Q: The target is the addiction module antidote protein: METTRFDIADYLDSEEMIAEYLNTVLEDGDSSDLIVAIGHIAKSIGMTKIAEKTGMSRPSLYKALSDGAKPQFGTIMKVLKAIGGQIKVKPMSA

The starting antibody Fv is: VH: QVQLVQSGAEVKKPGASVKVSCKAFGYTFTDYFIHWVRQAPGQGLEWVGWILPHKGRTRYAQKFQGRVTMTRDTSISTAYMELSRLRSDDTAVYYCARGPLYLPETFDSWGQGTMVTVSS VL: DIQMTQSPSSVSASVGDRVTIACQASQYVSSELNWYQQRPGKAPQLLIYKASRLKSGVPSRFSGSGSGTDFTLTINSLQPEDFATYYCQQEEYLPLTFGGGTKLEIK

Predicted structure:
Amino acid sequence: METTRFDIADYLDSEEMIAEYLNTVLEDGDSSDLIVAIGHIAKSIGMTKIAEKTGMSRPSLYKALSDGAKPQFGTIMKVLKAIGGQIKVKPMSA
Amino acid sequence: QVQLVQSGAEVKKPGASVKVSCKAFGYTFTDYFIHWVRQAPGQGLEWVGWILPHKGRTRYAQKFQGRVTMTRDTSISTAYMELSRLRSDDTAVYYCARGPLYLPETFDSWGQGTMVTVSS
Amino acid sequence: DIQMTQSPSSVSASVGDRVTIACQASQYVSSELNWYQQRPGKAPQLLIYKASRLKSGVPSRFSGSGSGTDFTLTINSLQPEDFATYYCQQEEYLPLTFGGGTKLEIK
Repeated sequence: METTRFDIADYLDSEEMIAEYLNTVLEDGDSSDLIVAIGHIAKSIGMTKIAEKTGMSRPSLYKALSDGAKPQFGTIMKVLKAIGGQIKVKPMSA
Repeated sequence: QVQLVQSGAEVKKPGASVKVSCKAFGYTFTDYFIHWVRQAPGQGLEWVGWILPHKGRTRYAQKFQGRVTMTRDTSISTAYMELSRLRSDDTAVYYCARGPLYLPETFDSWGQGTMVTVSS
Repeated sequence: DIQMTQSPSSVSASVGDRVTIACQASQYVSSELNWYQQRPGKAPQLLIYKASRLKSGVPSRFSGSGSGTDFTLTINSLQPEDFATYYCQQEEYLPLTFGGGTKLEIK
């Protein structure tokens, strides 16, 4: 009987899907969910490409985006920029 | 408000096929997984598979591989599950349920269920 | 396939009681465990995801705990609407699998 892990990265195959994935995490997830989500997006784009854009080694990039990692905020901003994302702040509704 | 509305009850003979629909309301249909889960009378829950409506990608439990086909029509926000070569032990309520992209295997909203009865 | 074993299969309790329901996975599923409530004649509804996170709108008398293979759902101060069947579900591996259910009955 086949038992396999699901990998959402295989389904993040358009800018549209990537944006929706990230937005749902930002709405409902916590900081560790966000780090994992950025890792899935980076994997779908290509870890070598993201490493080049950020100036990080591939091992450092994998470690920073692993589940349970606590990367510096500056690292997160570099990776977000490399994947084509940006952070916008909206007022919280009452 | 998020809502999944399923087609009505079906009675089928062994060997026939059934196609159940699940119409989505109140959210962007293409951005959530749709799972199908069944429940035989008086029994527990059994996962059949999922479809991601964006490109129609599917995954089926091995037990149903070869007998189930999941499709969707994005123009009417509707998912479908077709089960062929029906047997009496396919008698069950069939539910559709959605899973968000970041929690794809967590069923955060369910349809009302469709009773499929297979009898001679 | 990962087998999910719930215990007890049924429990009788009174309004105001505290009830604990157990769920055991046949192999390690980390915290990838959800809980659902199914009232008679109704579809299941999500209560708890990731073992311990309460879905928005679910009363705080519900709580979940555990990781690895052993998980619990606790209902403090039972209300009349809590008499239902409860299912655990693992999401670590495909195929997704559910526990056999725990029926919570009056008295």

A: All structures and changes in binding here are predictions, not measurements.

Q: Numbering each chain sequentially, with H: for heavy, L: for light and no prefix for the target, the first trial is K to E at position H:55. The lysine forms a salt bridge with D13. Does the edit improve complementarity?

A: No, predicted binding is unchanged. The glutamate puts a like charge beside D13, so that bridge seems dispensable.

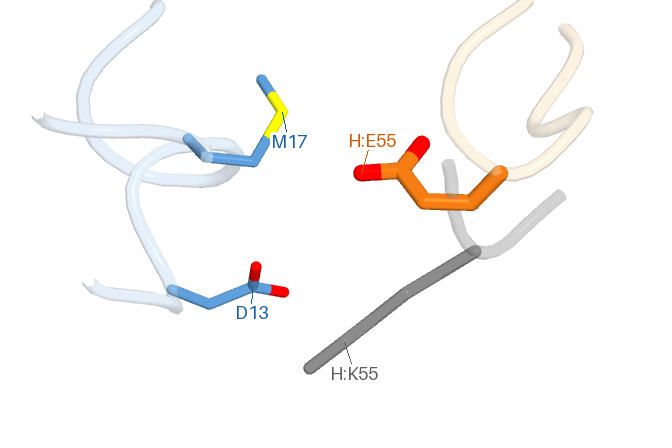
K to E at position H:55, with the old side chain gray, the new one orange, and target residues D13 and M17 blue. These views use one predicted model apiece and draw its polar contacts as dashes; some don't hold up in repeat predictions, and the text doesn't count them.

Q: Next come H to Y at position H:54 and R to W at position H:57. The histidine touches M17, while the arginine touches Y11, bridges to D13 and hydrogen-bonds to the D10 backbone. How does recognition change?

A: Modelled recognition stays about the same. H:Y54 touches E16 and M17, while H:W57 keeps only Y11. Polar links to D13, T4 and R5 disappear elsewhere, perhaps offset by aromatic packing.

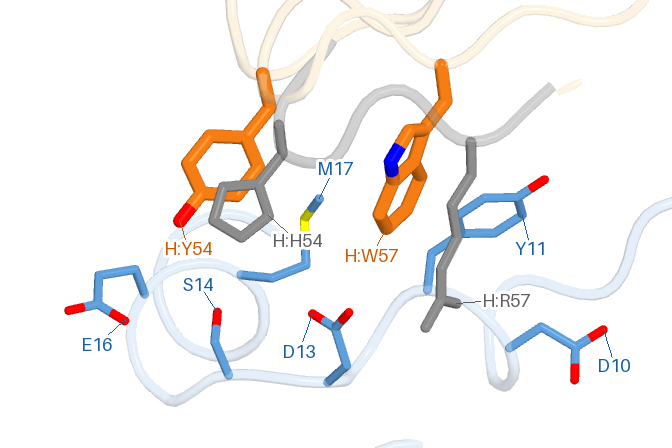
H to Y at position H:54 and R to W at position H:57, with Y11, D13, E16 and M17.

Q: H:W50 rests against F6. Where does W to V at position H:50 stand relative to the current lead?

A: Level with it in predicted binding. Valine makes no lasting target contact, suggesting that the large ring is not essential.

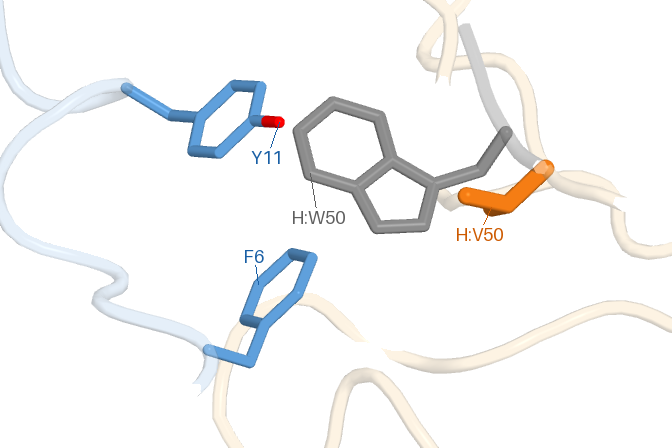
W to V at position H:50, with F6 and Y11.

Q: Take R to K at position H:57 with Y to P at position L:93. The arginine contacts D10, Y11 and D13; the tyrosine lies against T3 and R5, hydrogen-bonding to the latter. Which binds more strongly, this variant or the current lead?

A: The current lead is predicted to. The variant cannot be placed reliably on the target, so contacts offer no explanation. Proline removes the aromatic ring and might distort the loop, but this trial cannot separate the edits.

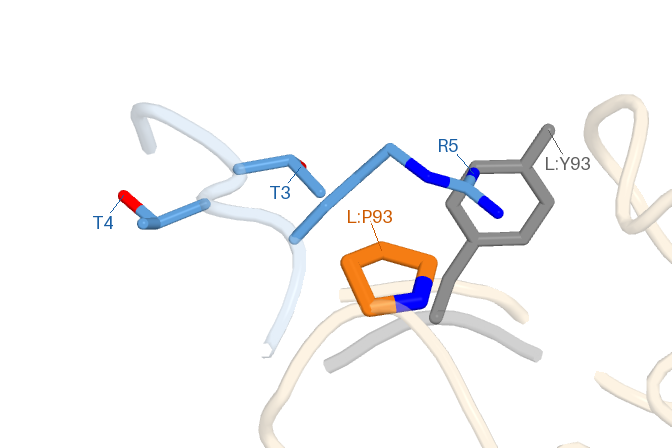
Y to P at position L:93, with T3, T4 and R5.

Q: L:E92 forms a salt bridge with R5, and L:L94 shares a backbone hydrogen bond with T4. Is binding impaired by E to R at position L:92 plus L to V at position L:94?

A: No, it is predicted to hold. L:R92 brings a like charge near R5, and L:Y93 loses its hydrogen bond there. Valine keeps the T4 bond, plausibly because that needs only backbone atoms.

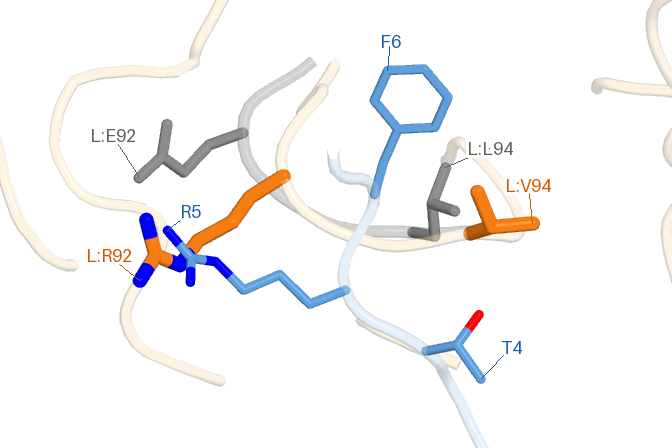
E to R at position L:92 and L to V at position L:94, with T4, R5 and F6.

Q: Does R to K at position H:57 alone improve the fit where arginine meets D10, Y11 and D13?

A: No, computed binding is about the same. Lysine preserves those contacts, and H:W50 gains a hydrogen bond to Y11. This points to the proline at L:93, alone or in combination, as the earlier problem.

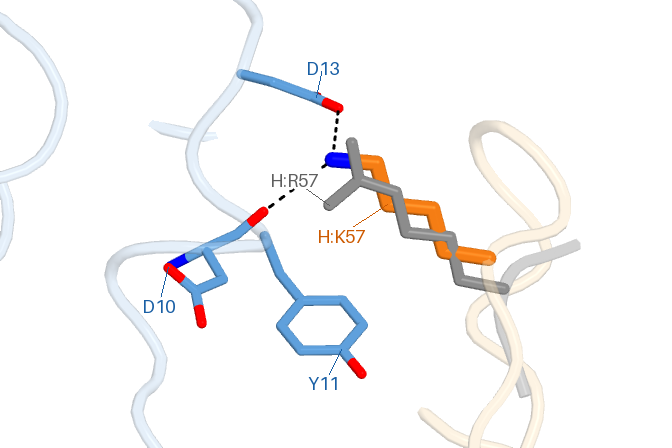
R to K at position H:57, with D10, Y11 and D13.

Q: How is recognition altered by R to Y at position H:57 with E to I at position H:105? They replace that same arginine and a glutamate touching F6.

A: Predicted recognition is unchanged. H:Y57 touches Y11 and hydrogen-bonds to D13, while H:I105 still meets F6. H:P104 reaches I8, and backbone hydrogen bonds link L:D1 to T3 and L:E92 to F6, with no evident net benefit.

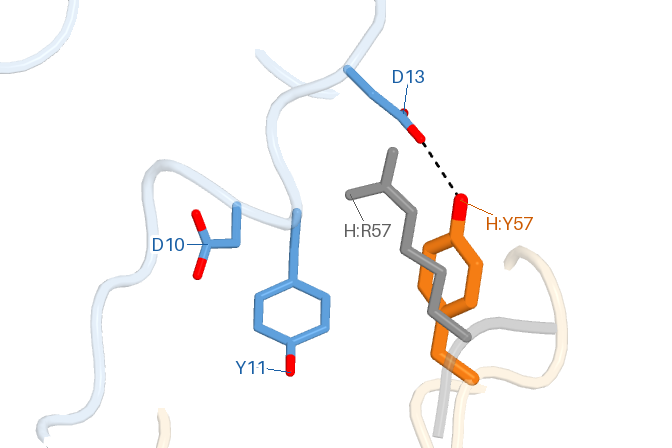
R to Y at position H:57, with D10, Y11 and D13.

Q: Rank W to K at position H:50, replacing the ring against F6. Does the variant or the current lead bind more strongly?

A: The current lead, by prediction. No dependable bound arrangement emerges for the variant. Since valine is tolerated, the likely trouble is placing a charge beside hydrophobic F6, more than losing the ring.

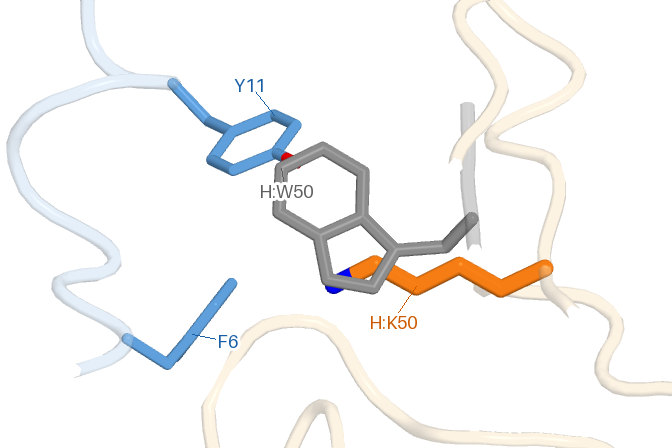
W to K at position H:50, with F6 and Y11.

Q: H:Y102 lies along the target's helical residues Y21, T24, V25 and D28. Where does Y to S at position H:102 stand?

A: Level with the current lead in modelled binding. Serine loses Y21 and D28 but keeps T24 and V25, and a new backbone hydrogen bond to T24 may compensate.

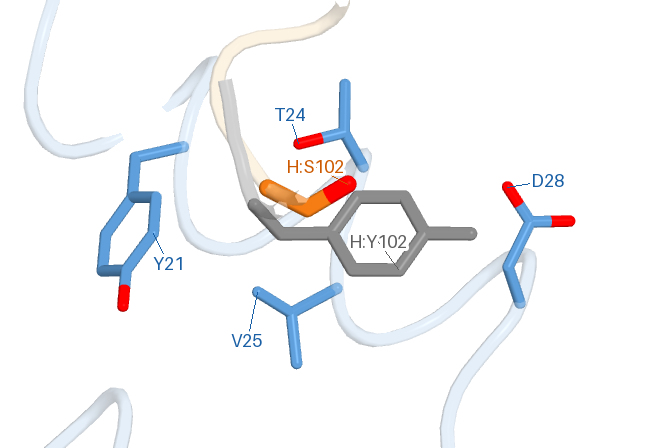
Y to S at position H:102, with Y21, T24, V25 and D28.

Q: H:H54 touches M17. Does H to N at position H:54 impair binding?

A: No, binding is expected to be preserved. Asparagine still touches M17, apparently an adequate substitute. Elsewhere, H:Q62 hydrogen-bonds to the M1 backbone and L:Y93 reaches T4. The starting design remains the current lead.

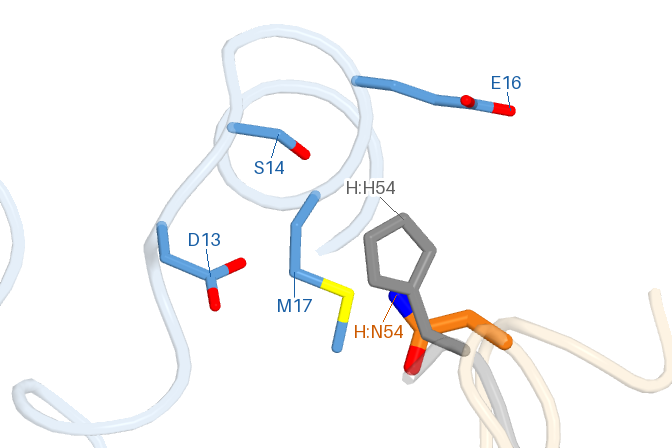
H to N at position H:54, with E16 and M17.

Q: Does E to G at position H:105, removing the side chain against F6, improve complementarity?

A: Yes, predicted binding improves, and this becomes the current lead. Glycine only grazes F6. The backbone bonds from L:D1 to T3 and L:E92 to F6 appear, and L:Y93 reaches T4, although its R5 hydrogen bond and the H:K55 bridge to D13 go.

Less bulk or more flexibility may let the target's N-terminal loop settle against the light chain. However, the variant with isoleucine here gains the same backbone bonds without improving, so they cannot be the whole explanation.

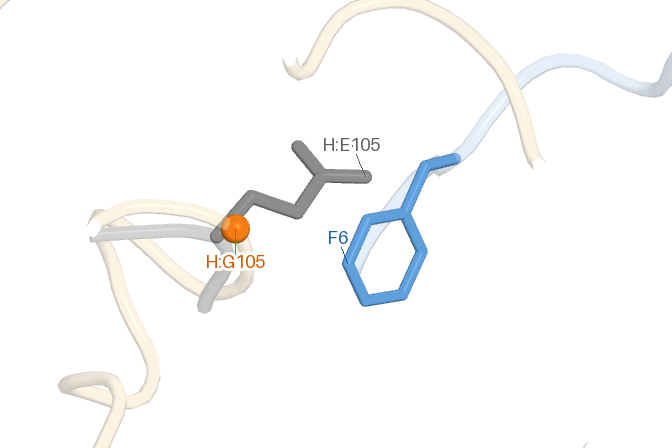
E to G at position H:105, with F6.

Q: H:D31 sits against E20, acid beside acid. How does D to F at position H:31 alter recognition?

A: Modelled recognition improves, and the edit joins H:G105 in the current lead. The ring covers E16, M17 and E20, probably replacing repulsion with packing on methionine and the glutamates' carbon chains. H:F33 also reaches Y11, H:H54 hydrogen-bonds to E16, and H:K55 regains its D13 bridge.

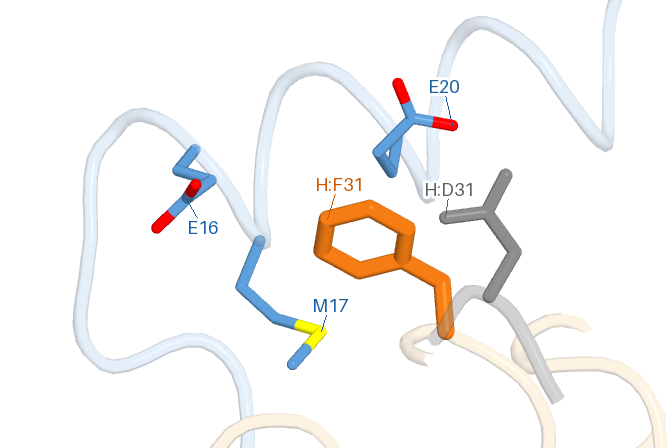
D to F at position H:31, with E16, M17 and E20.

Q: In this design H:L52 contacts M17. Where does L to M at position H:52 stand?

A: Behind the current lead in predicted binding. Methionine touches both Y11 and M17, but H:L101 loses I8. The longer, more flexible side chain may unsettle nearby packing.

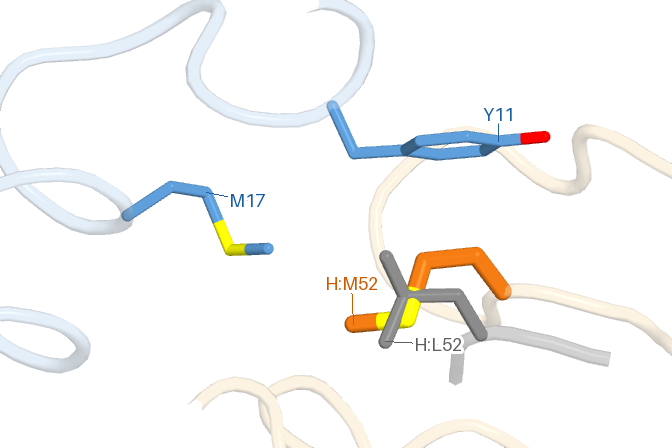
L to M at position H:52, with Y11 and M17.

Q: H:F33 nestles against F6, I8 and Y11. How does F to S at position H:33 rank against the current lead?

A: The current lead is predicted to bind more strongly. Serine makes no persistent contact, and H:H54 loses its E16 bond. Other residues add contacts with M1, I8 and Y11, but these apparently cannot replace the ring in this hydrophobic cluster.

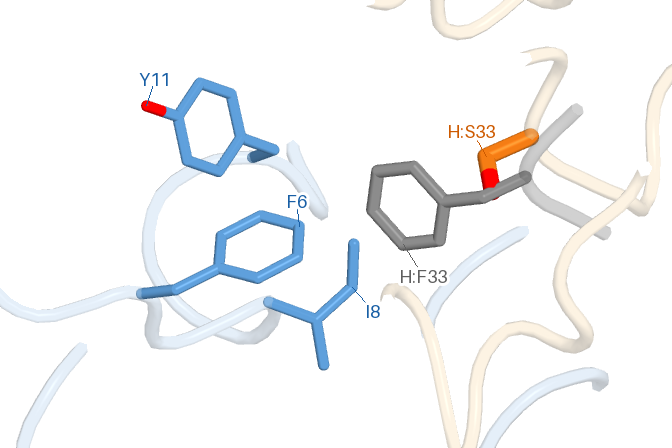
F to S at position H:33, with F6, I8 and Y11.

Q: Is binding impaired by F to V at position H:33, replacing the same ring against F6, I8 and Y11?

A: Yes, computed binding weakens. Valine merely brushes I8, H:L101 loses I8, and H:H54 loses its E16 bond, though H:R59 bonds to Y11 and L:L96 meets F6. With serine also worse, the position seems to need size as well as hydrophobicity, and H:F33 stays.

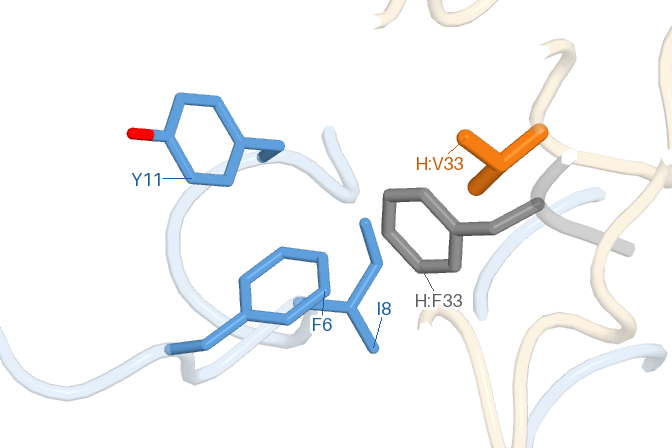
F to V at position H:33, with F6, I8 and Y11.

Q: In the current lead, H:L101 touches I8, M17, E20 and Y21, and H:Y102 touches T24 and V25. Does L to P at position H:101 with Y to F at position H:102 improve complementarity?

A: Yes, predicted binding improves, and both edits are kept. H:P101 trades I8 for T24. H:F102 adds D28, G29, D33 and a backbone hydrogen bond to T24. Elsewhere, H:P100 reaches T24, H:L52 reaches Y11 and H:W47 reaches M1, while H:H54 lets go of E16 and M17. Proline may stiffen the loop so that the ring lies along the helix, but neither edit can be credited alone.

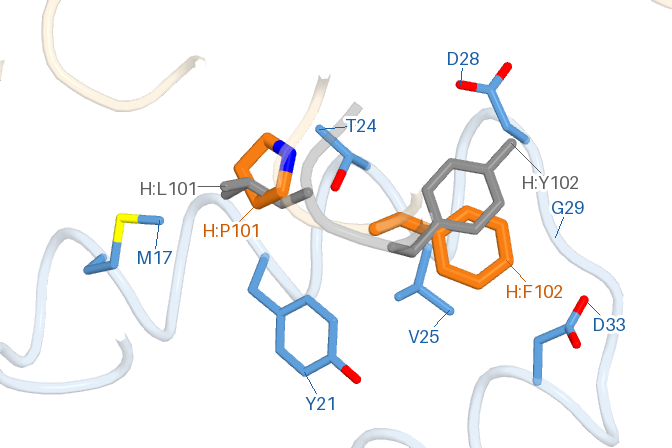
L to P at position H:101 and Y to F at position H:102, with M17, Y21, T24, V25, D28, G29 and D33.

Q: Which design is best overall?

A: The one carrying H:F31, H:P101, H:F102 and H:G105. Its predicted binding is far better than the start's, with moderate confidence in the modelled interface.

Its sequence is: VH: QVQLVQSGAEVKKPGASVKVSCKAFGYTFTFYFIHWVRQAPGQGLEWVGWILPHKGRTRYAQKFQGRVTMTRDTSISTAYMELSRLRSDDTAVYYCARGPPFLPGTFDSWGQGTMVTVSS VL: DIQMTQSPSSVSASVGDRVTIACQASQYVSSELNWYQQRPGKAPQLLIYKASRLKSGVPSRFSGSGSGTDFTLTINSLQPEDFATYYCQQEEYLPLTFGGGTKLEIK

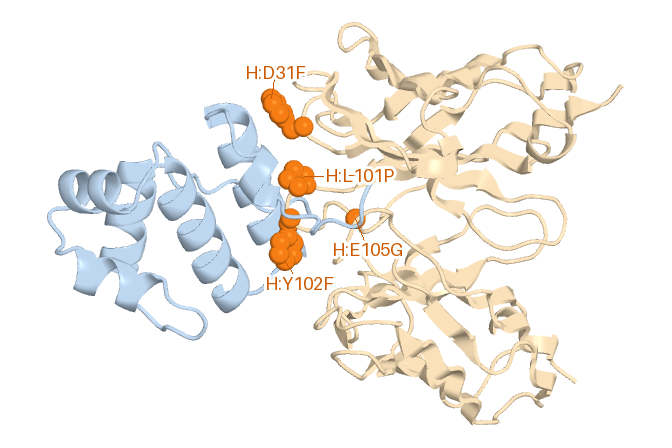
The final complex, with the target pale blue, the binder pale orange and side chains that differ from the start as orange spheres.

Q: What does this target want from a binder?

A: The predictions favor hydrophobic packing, even near the target's acidic residues. That means a large ring at H:33 against F6, I8 and Y11, another at H:31 over E16, M17 and E20, and leucine at H:52 beside M17. They also favor proline and phenylalanine together at H:101 and H:102 along the helix, and glycine at H:105 near F6. L:92 to L:94 hold the N-terminal loop through backbone bonds and tyrosine packing, while individual salt bridges to D13 and R5 appear less important.

They disfavor small side chains at H:33, an acid at H:31, lysine at H:50, methionine at H:52 and probably proline at L:93.